# Fitting a helical minibinder to FliT

Our binder covers a long, mostly helical face of the flagellar protein FliT, from the Terrabacteria group. Leucines, isoleucines and methionines run along this surface, with charged side chains beside them.

The target: MDTQQQLLQVSAKLYQVLESVPHGEQRDAFLQDVDRLLNERGRLIESLVQNNIQLDSHNKDHVLLKKLDEGIKQRLEQVMEAIKLDMKNLQKTKKHEKRYINPYASVQVMDGKYYDRKS

Our starting design, a minibinder of 66 residues: MDDDEEDAEFEAWFEFAEAMKKMMKEAERAEGGKPDHRFLLKLKTMQRMIRIIIRFVRRFRRRRRD

Co-folded model of the target and the binder:
């Protein structure tokens, strides 16, 4: 299979996978799939660069590759926003656990930063 | 695990993600919409940066599960 055709196929797959962002444990598998596809896509791009392939706006496949890249970037922005929200939720859970650890202010020896409010 | 260290990692991730969004918008503006020989080089750079973010998030989530 031609490297440019492989790049188009991987780009189309990545675009499709990025259509919706799951949550929960399905998000871990989703992120793994995205990382795998990005790795494969990156290897194919590097191969084109090393073989001195130049993209040409008169080439229909190269125009399609550009359009897929634009769509992938837009969907990746949506993924980034979903991940940001997910990490905020994980941070909240951690703060609740921390609060239980320190109901007794007299148990004070663990970390000087905790008692030291200096800015 | 140190709470202050985790908070610092979380803040660093936000700063990196915002810088990445900025670079993506600047690359779109600079491209002008046509594929050319520099498009592949810019695409390679963007691929690396996005992948770094994804791998960081995966590592962060793995620590939280255990």
């Amino acid at each position: 299979m031609d490297t440019q055709q492989q790049l188009l196929q991987v780009s189309a797959k990545l675009y499709q996978v990025l259509e919706s962002v799951p949550h929960g444990e399905q998000r871990d598998a989703f992120l793994q799939d995205v990382d795998r596809l990005l790795n494969e896509r990156g290897r194919l791009i590097e191969s084109l660069v090393q073989n001195n392939i130049q993209l040409d706006s008169h080439n229909k496949d190269h125009v399609l590759l550009k359009k897929l890249d634009e769509g992938i970037k837009q969907r990746l922005e949506q993924v980034m926003e979903a991940i940001k929200l997910d990490m905020k939720n994980l941070q909240k859970t951690k703060k609740h656990e921390k609060r239980y650890i320190n109901p007794y202010a007299s148990v004070q020896v663990m970390d000087g930063k905790y008692y030291d409010r200096k800015s | 695990m140190d709470d202050d260290e985790e908070d610092a990692e979380f803040e660093a991730w936000f700063e990196f993600a915002e810088a990445m969004k900025k670079m993506m918008k600047e690359a779109e503006r600079a491209e002008g919409g046509k594929p050319d020989h520099r498009f592949l080089l810019k695409l390679k750079t963007m691929q690396r940066m996005i992948r770094i973010i994804i791998r960081f998030v995966r590592r962060f989530r793995r620590r939280r599960r255990d």

Binder helix 1 follows FliT from K66 to K98, while helix 2 reaches from target L55 at one end to target D28 and L90 at the other. All structures and changes in binding here come from calculation, not experiment.

## Round 1: D7N/F39Y/I50L/I53V

Binder D7 hydrogen-bonds to target Q91, and F39 rests against target L55, K66 and D69. Binder I50 and I53 touch target L76 and M80, respectively.

The mutant is predicted to bind more weakly, so we keep the starting design. Each swap looks conservative, yet the complex can no longer be modelled reliably, and we cannot single out a cause.

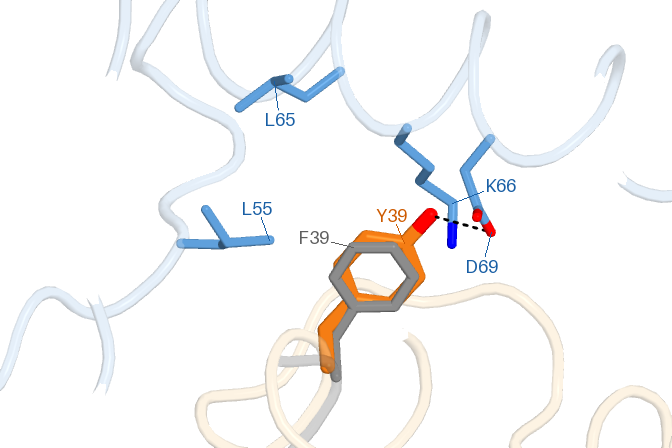
F39Y near target L55, K66 and D69, with the old side chain gray, the new one orange and target residues blue. Each close-up shows one of several predicted models, with close polar atoms joined by dashes; the text goes by what most predictions agree on, which may be fewer bonds.

## Round 2: L43V

Binder L43, on helix 2, touches target R41, I45 and D69. Valine is one carbon smaller.

The calculation favors it, and this becomes the best design so far. V43 keeps target I45 and D69 but lets go of R41, while binder L40 gains target I45. Perhaps the shorter side chain lets the helix settle more comfortably.

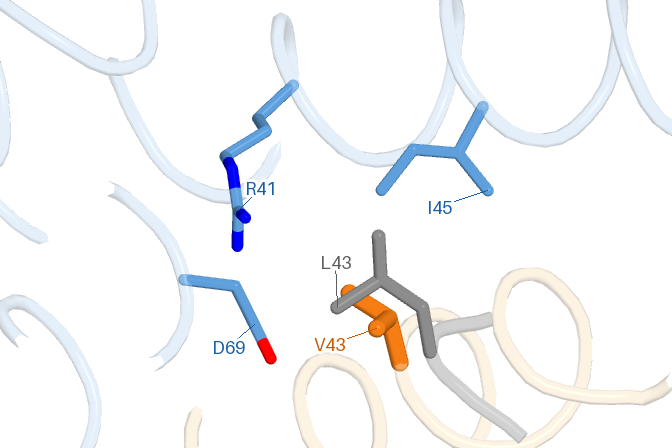
L43V beside target R41, I45 and D69.

## Round 3: L40M

One turn away, binder L40 sits among target I45, L48, V49 and L55.

Methionine brings a predicted loss, so leucine stays. M40 keeps those neighbors except V49, which suggests that a branched side chain fills this hydrophobic patch better than a flexible, unbranched one.

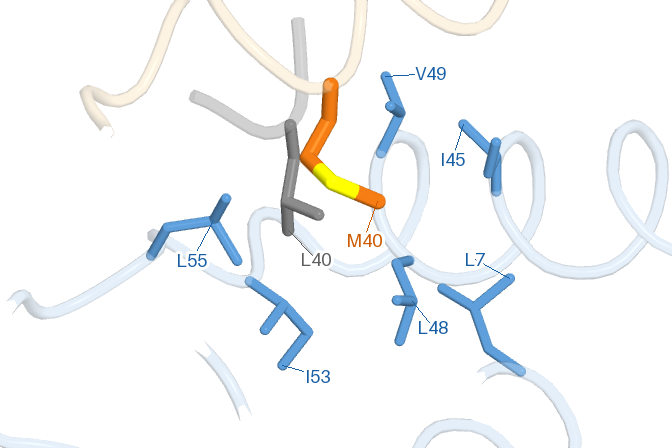
L40M among target I45, L48, V49 and L55.

## Round 4: F39H/V43N/I50A/F60T

Along helix 2, F39 meets target L55, K66 and D69, and V43 meets target I45 and D69. Farther on, I50 touches target L38 and L76, and F60 covers target M87 and L90.

This set is strongly disfavored by the calculation, and we drop it. No dependable bound structure emerges. Removing so much hydrophobic surface at once is the likely cause.

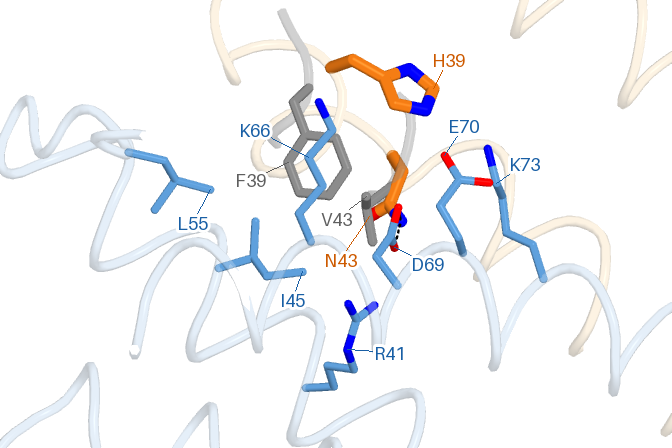
V43N and F39H with target I45, L55, K66 and D69.

## Round 5: D2E/R51N/F56I/R61T

Binder D2 has no lasting contact, and F56 touches target M87. Binder R51 pairs with target D35 and hydrogen-bonds to N39, while binder R61 forms salt bridges with target D28 and D86.

The predicted loss is large, and nothing carries forward. The binder's placement becomes uncertain, so lost salt bridges are only a plausible explanation.

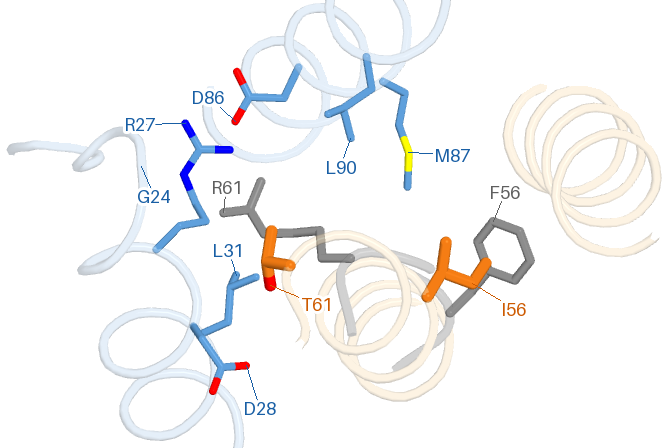
R61T and F56I near target R27, D28, D86 and M87.

## Round 6: F10V

Over on helix 1, binder F10 lies against target M87, K88 and Q91.

With valine, predicted binding is about the same, and we keep phenylalanine. V10 reaches only target M87, so the ring's other contacts seem to add little.

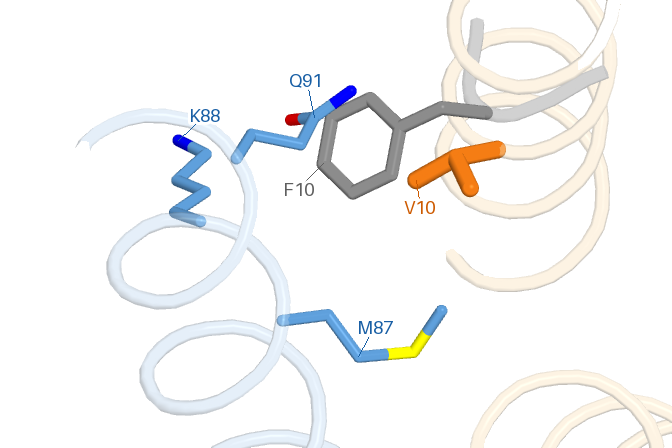
F10V beside target M87, K88 and Q91.

## Round 7: W13F/K44M

Binder W13 nestles against target I83, K84 and M87. On the other helix, K44 forms a salt bridge with target E46.

This variant is predicted to bind much more tightly and becomes the best design so far. F13 keeps the same neighbors with a smaller ring, while M44 trades the salt bridge for packing against target I45 and E46. Either an easier aromatic fit or extra hydrophobic burial could explain the gain, and we cannot separate them.

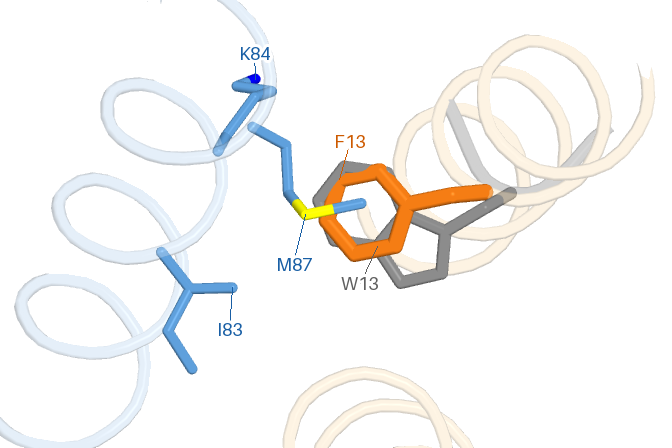
W13F against target I83, K84 and M87.

## Round 8: F10M/A17F/I50F/R61D

Binder F10 now touches target M87, L90 and Q91, while A17 has no regular partner. I50 meets target L38, L76 and M80. Binder R61 pairs with target D28 but also sits near the target's positive R27.

We get a predicted gain, and all four mutations enter the best design so far. M10 keeps the same neighbors, F17 reaches target E77, M80 and E81, and F50 retains target L76 and M80. D61 forms a salt bridge with target R27. The added packing and relieved repulsion may both help, though neither is tested alone.

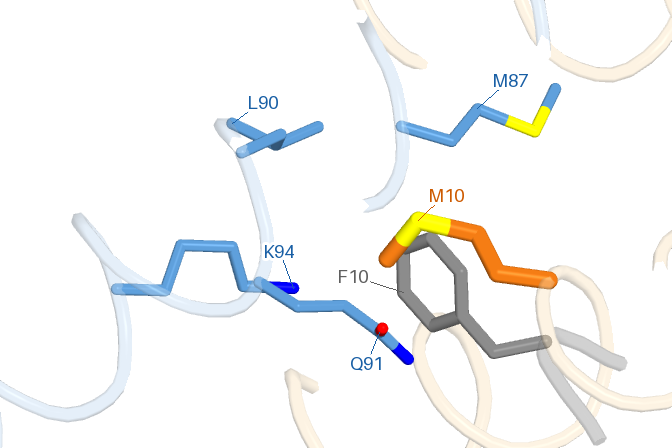
F10M with target M87, L90 and Q91.

## Round 9: V57L

Binder V57, on helix 2, fits between target L31 and I83. Leucine adds one carbon.

The calculation strongly disfavors it, and valine stays. L57 leaves target L31 and touches I83 and M87, while binder D7, M10 and F13 lose contacts on the other helix. The space probably cannot take a longer side chain without shifting the binder.

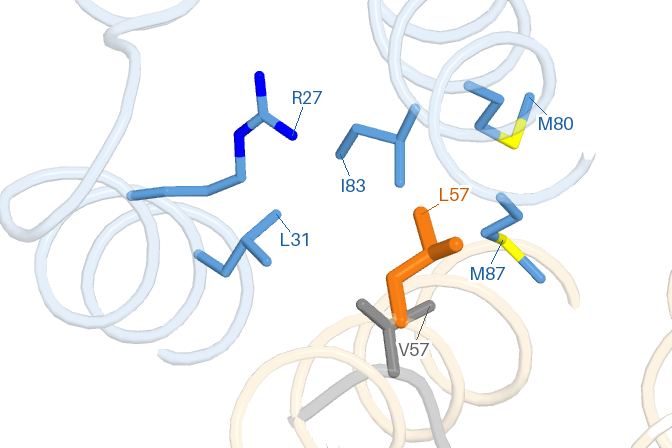
V57L among target L31, I83 and M87.

## Round 10: R64L

Near the end of helix 2, binder R64 leans on target L90.

With leucine, the design is predicted to bind much more weakly, so we keep arginine. L64 touches both target M87 and L90, so its own contacts do not explain the result. Elsewhere, binder D3 and D7 lose contacts with target K94, hinting at a wider disturbance.

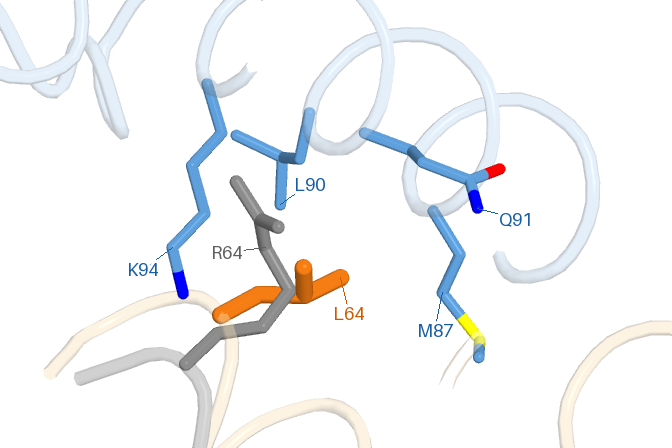
R64L near target M87, L90 and K94, with the old binder overlaid on the new pose.

## Round 11: A27I

Binder A27, on helix 1, has no consistent contact with FliT.

Isoleucine leaves predicted binding essentially unchanged and is not adopted. It only grazes target K73, probably too lightly to matter.

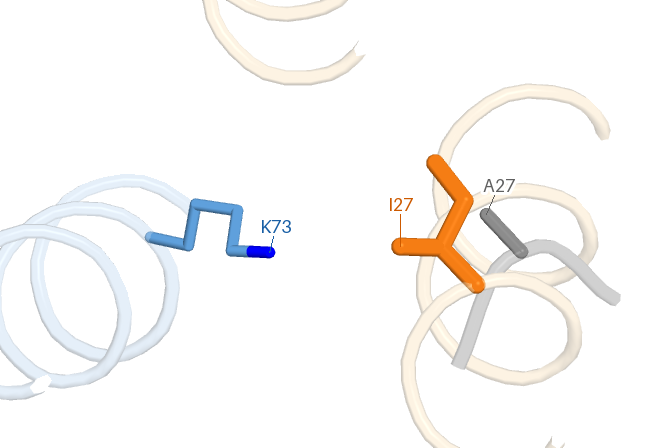
A27I and target K73.

## Round 12: E11D

Binder E11 hydrogen-bonds to target Q91. Aspartate has the same charge on a shorter side chain.

The calculation shows no real preference, and glutamate remains. D11 makes the same hydrogen bond, so either length appears to serve.

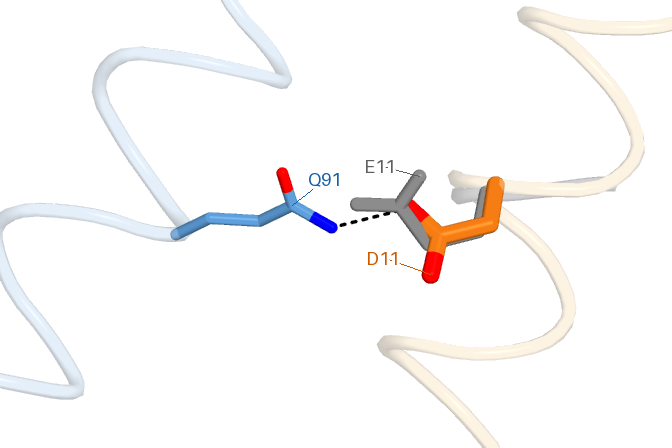
E11D beside target Q91.

## Round 13: K21D/V57L

Binder K21 touches target E77 and pairs with E81, close to the target's K84. Binder V57 sits against target L31 and I83.

Together the mutations give a large predicted loss, and we discard them. D21 finds a salt bridge with target K73 but faces the negative E77, and L57 again leaves target L31. Since V57L alone is strongly disfavored, the effect of reversing the charge remains unclear.

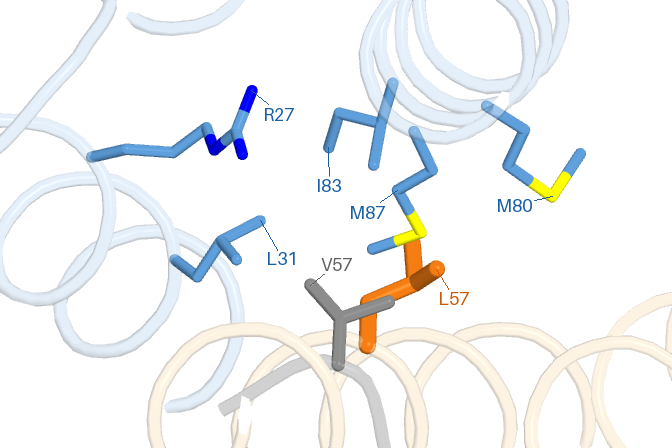
V57L with target L31, M80 and I83.

## Round 14: V57L/R64L

Here we change both V57, which touches target L31 and I83, and R64, which touches target L90.

Predicted binding is much weaker, and the best design so far stands. Both leucines reach target M87, but position 57 loses target L31, and binder D7 loses its salt bridge to target K94. Neither mutation appears to compensate for the other.

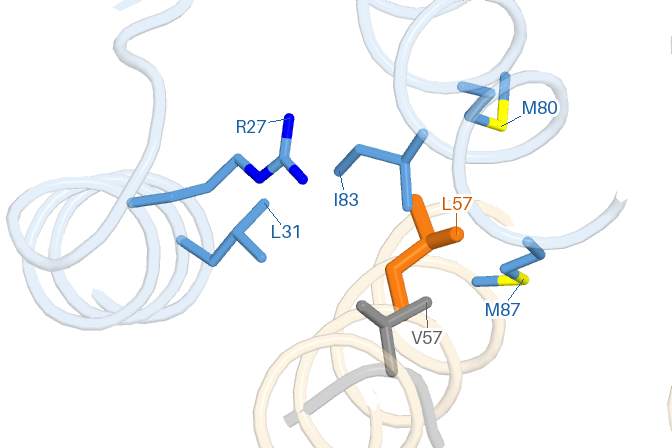
V57L near target L31, M80, I83 and M87.

## Round 15: F14M

Binder F14 spreads across target K84, M87, K88 and Q91.

Methionine is disfavored by the calculation, so the ring stays. M14 holds only the lysines, and binder M10, F13 and F17 also lose contacts. The broad ring may help seat this whole stretch of helix 1.

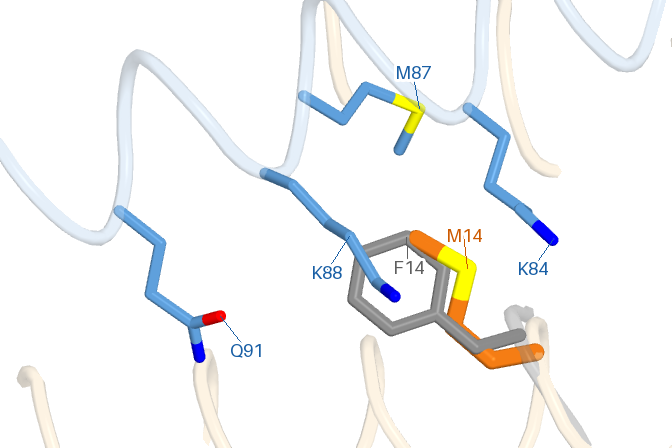
F14M against target K84, M87, K88 and Q91.

## Round 16: K21R/F50L/R55W/F60G

Binder K21 and R55 form salt bridges with target E81 and D35, respectively. F50 rests on target L76 and M80, and F60 on target M87 and L90.

The result is a large predicted loss, and we keep none of it. R21 pairs with target E77 and E81, and L50 touches target L38 and L76, but W55 and G60 make no lasting contact. Those lost interactions, along with glycine's tendency to loosen helices, are likely contributors.

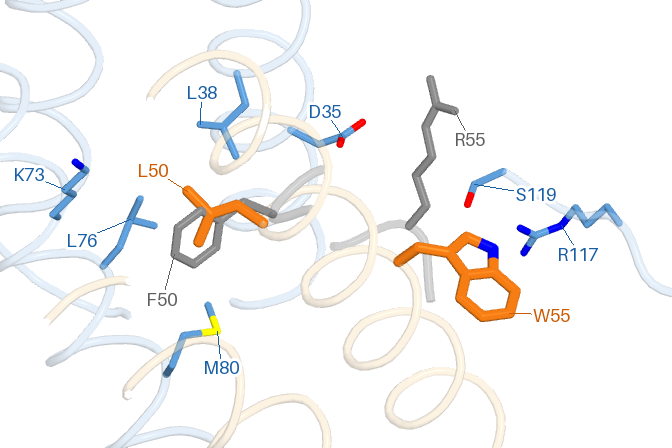
F50L and R55W with target D35, L38, L76 and M80.

## What FliT asks of a binder

The best design overall comes from round 8 and carries F10M/W13F/A17F/L43V/K44M/I50F/R61D. It is predicted to bind much more tightly than the start, and its interface is modelled with confidence.

Its sequence: MDDDEEDAEMEAFFEFFEAMKKMMKEAERAEGGKPDHRFLLKVMTMQRMFRIIIRFVRRFDRRRRD

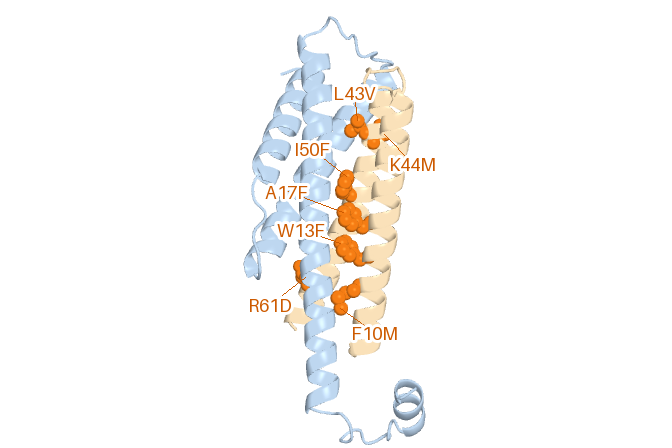
The final complex, with FliT pale blue, the binder pale orange and side chains that differ from the start as orange spheres.

The predictions favor a long hydrophobic face with carefully sized side chains. Single mutations give the clearest evidence: leucine at binder position 40 and valine at 43 around target I45, valine at 57 between target L31 and I83, and phenylalanine at 14 over target M87. Phenylalanines at binder positions 13, 17 and 50 and methionine at 44 are favored too, though only as parts of combinations.

Around that face, the favored design matches charges: binder R51 and R55 meet target D35, binder D61 meets target R27, and the acidic start of helix 1 meets target K94. Binder positions 10, 11 and 27 tolerate the single swaps tried.

The calculations argue against leucine at binder position 57 or 64, methionine at 14 or 40, and combinations that strip away the ring at 60 or the arginines facing target D35. On this surface, added hydrophobic bulk is expected to help only where its shape fits.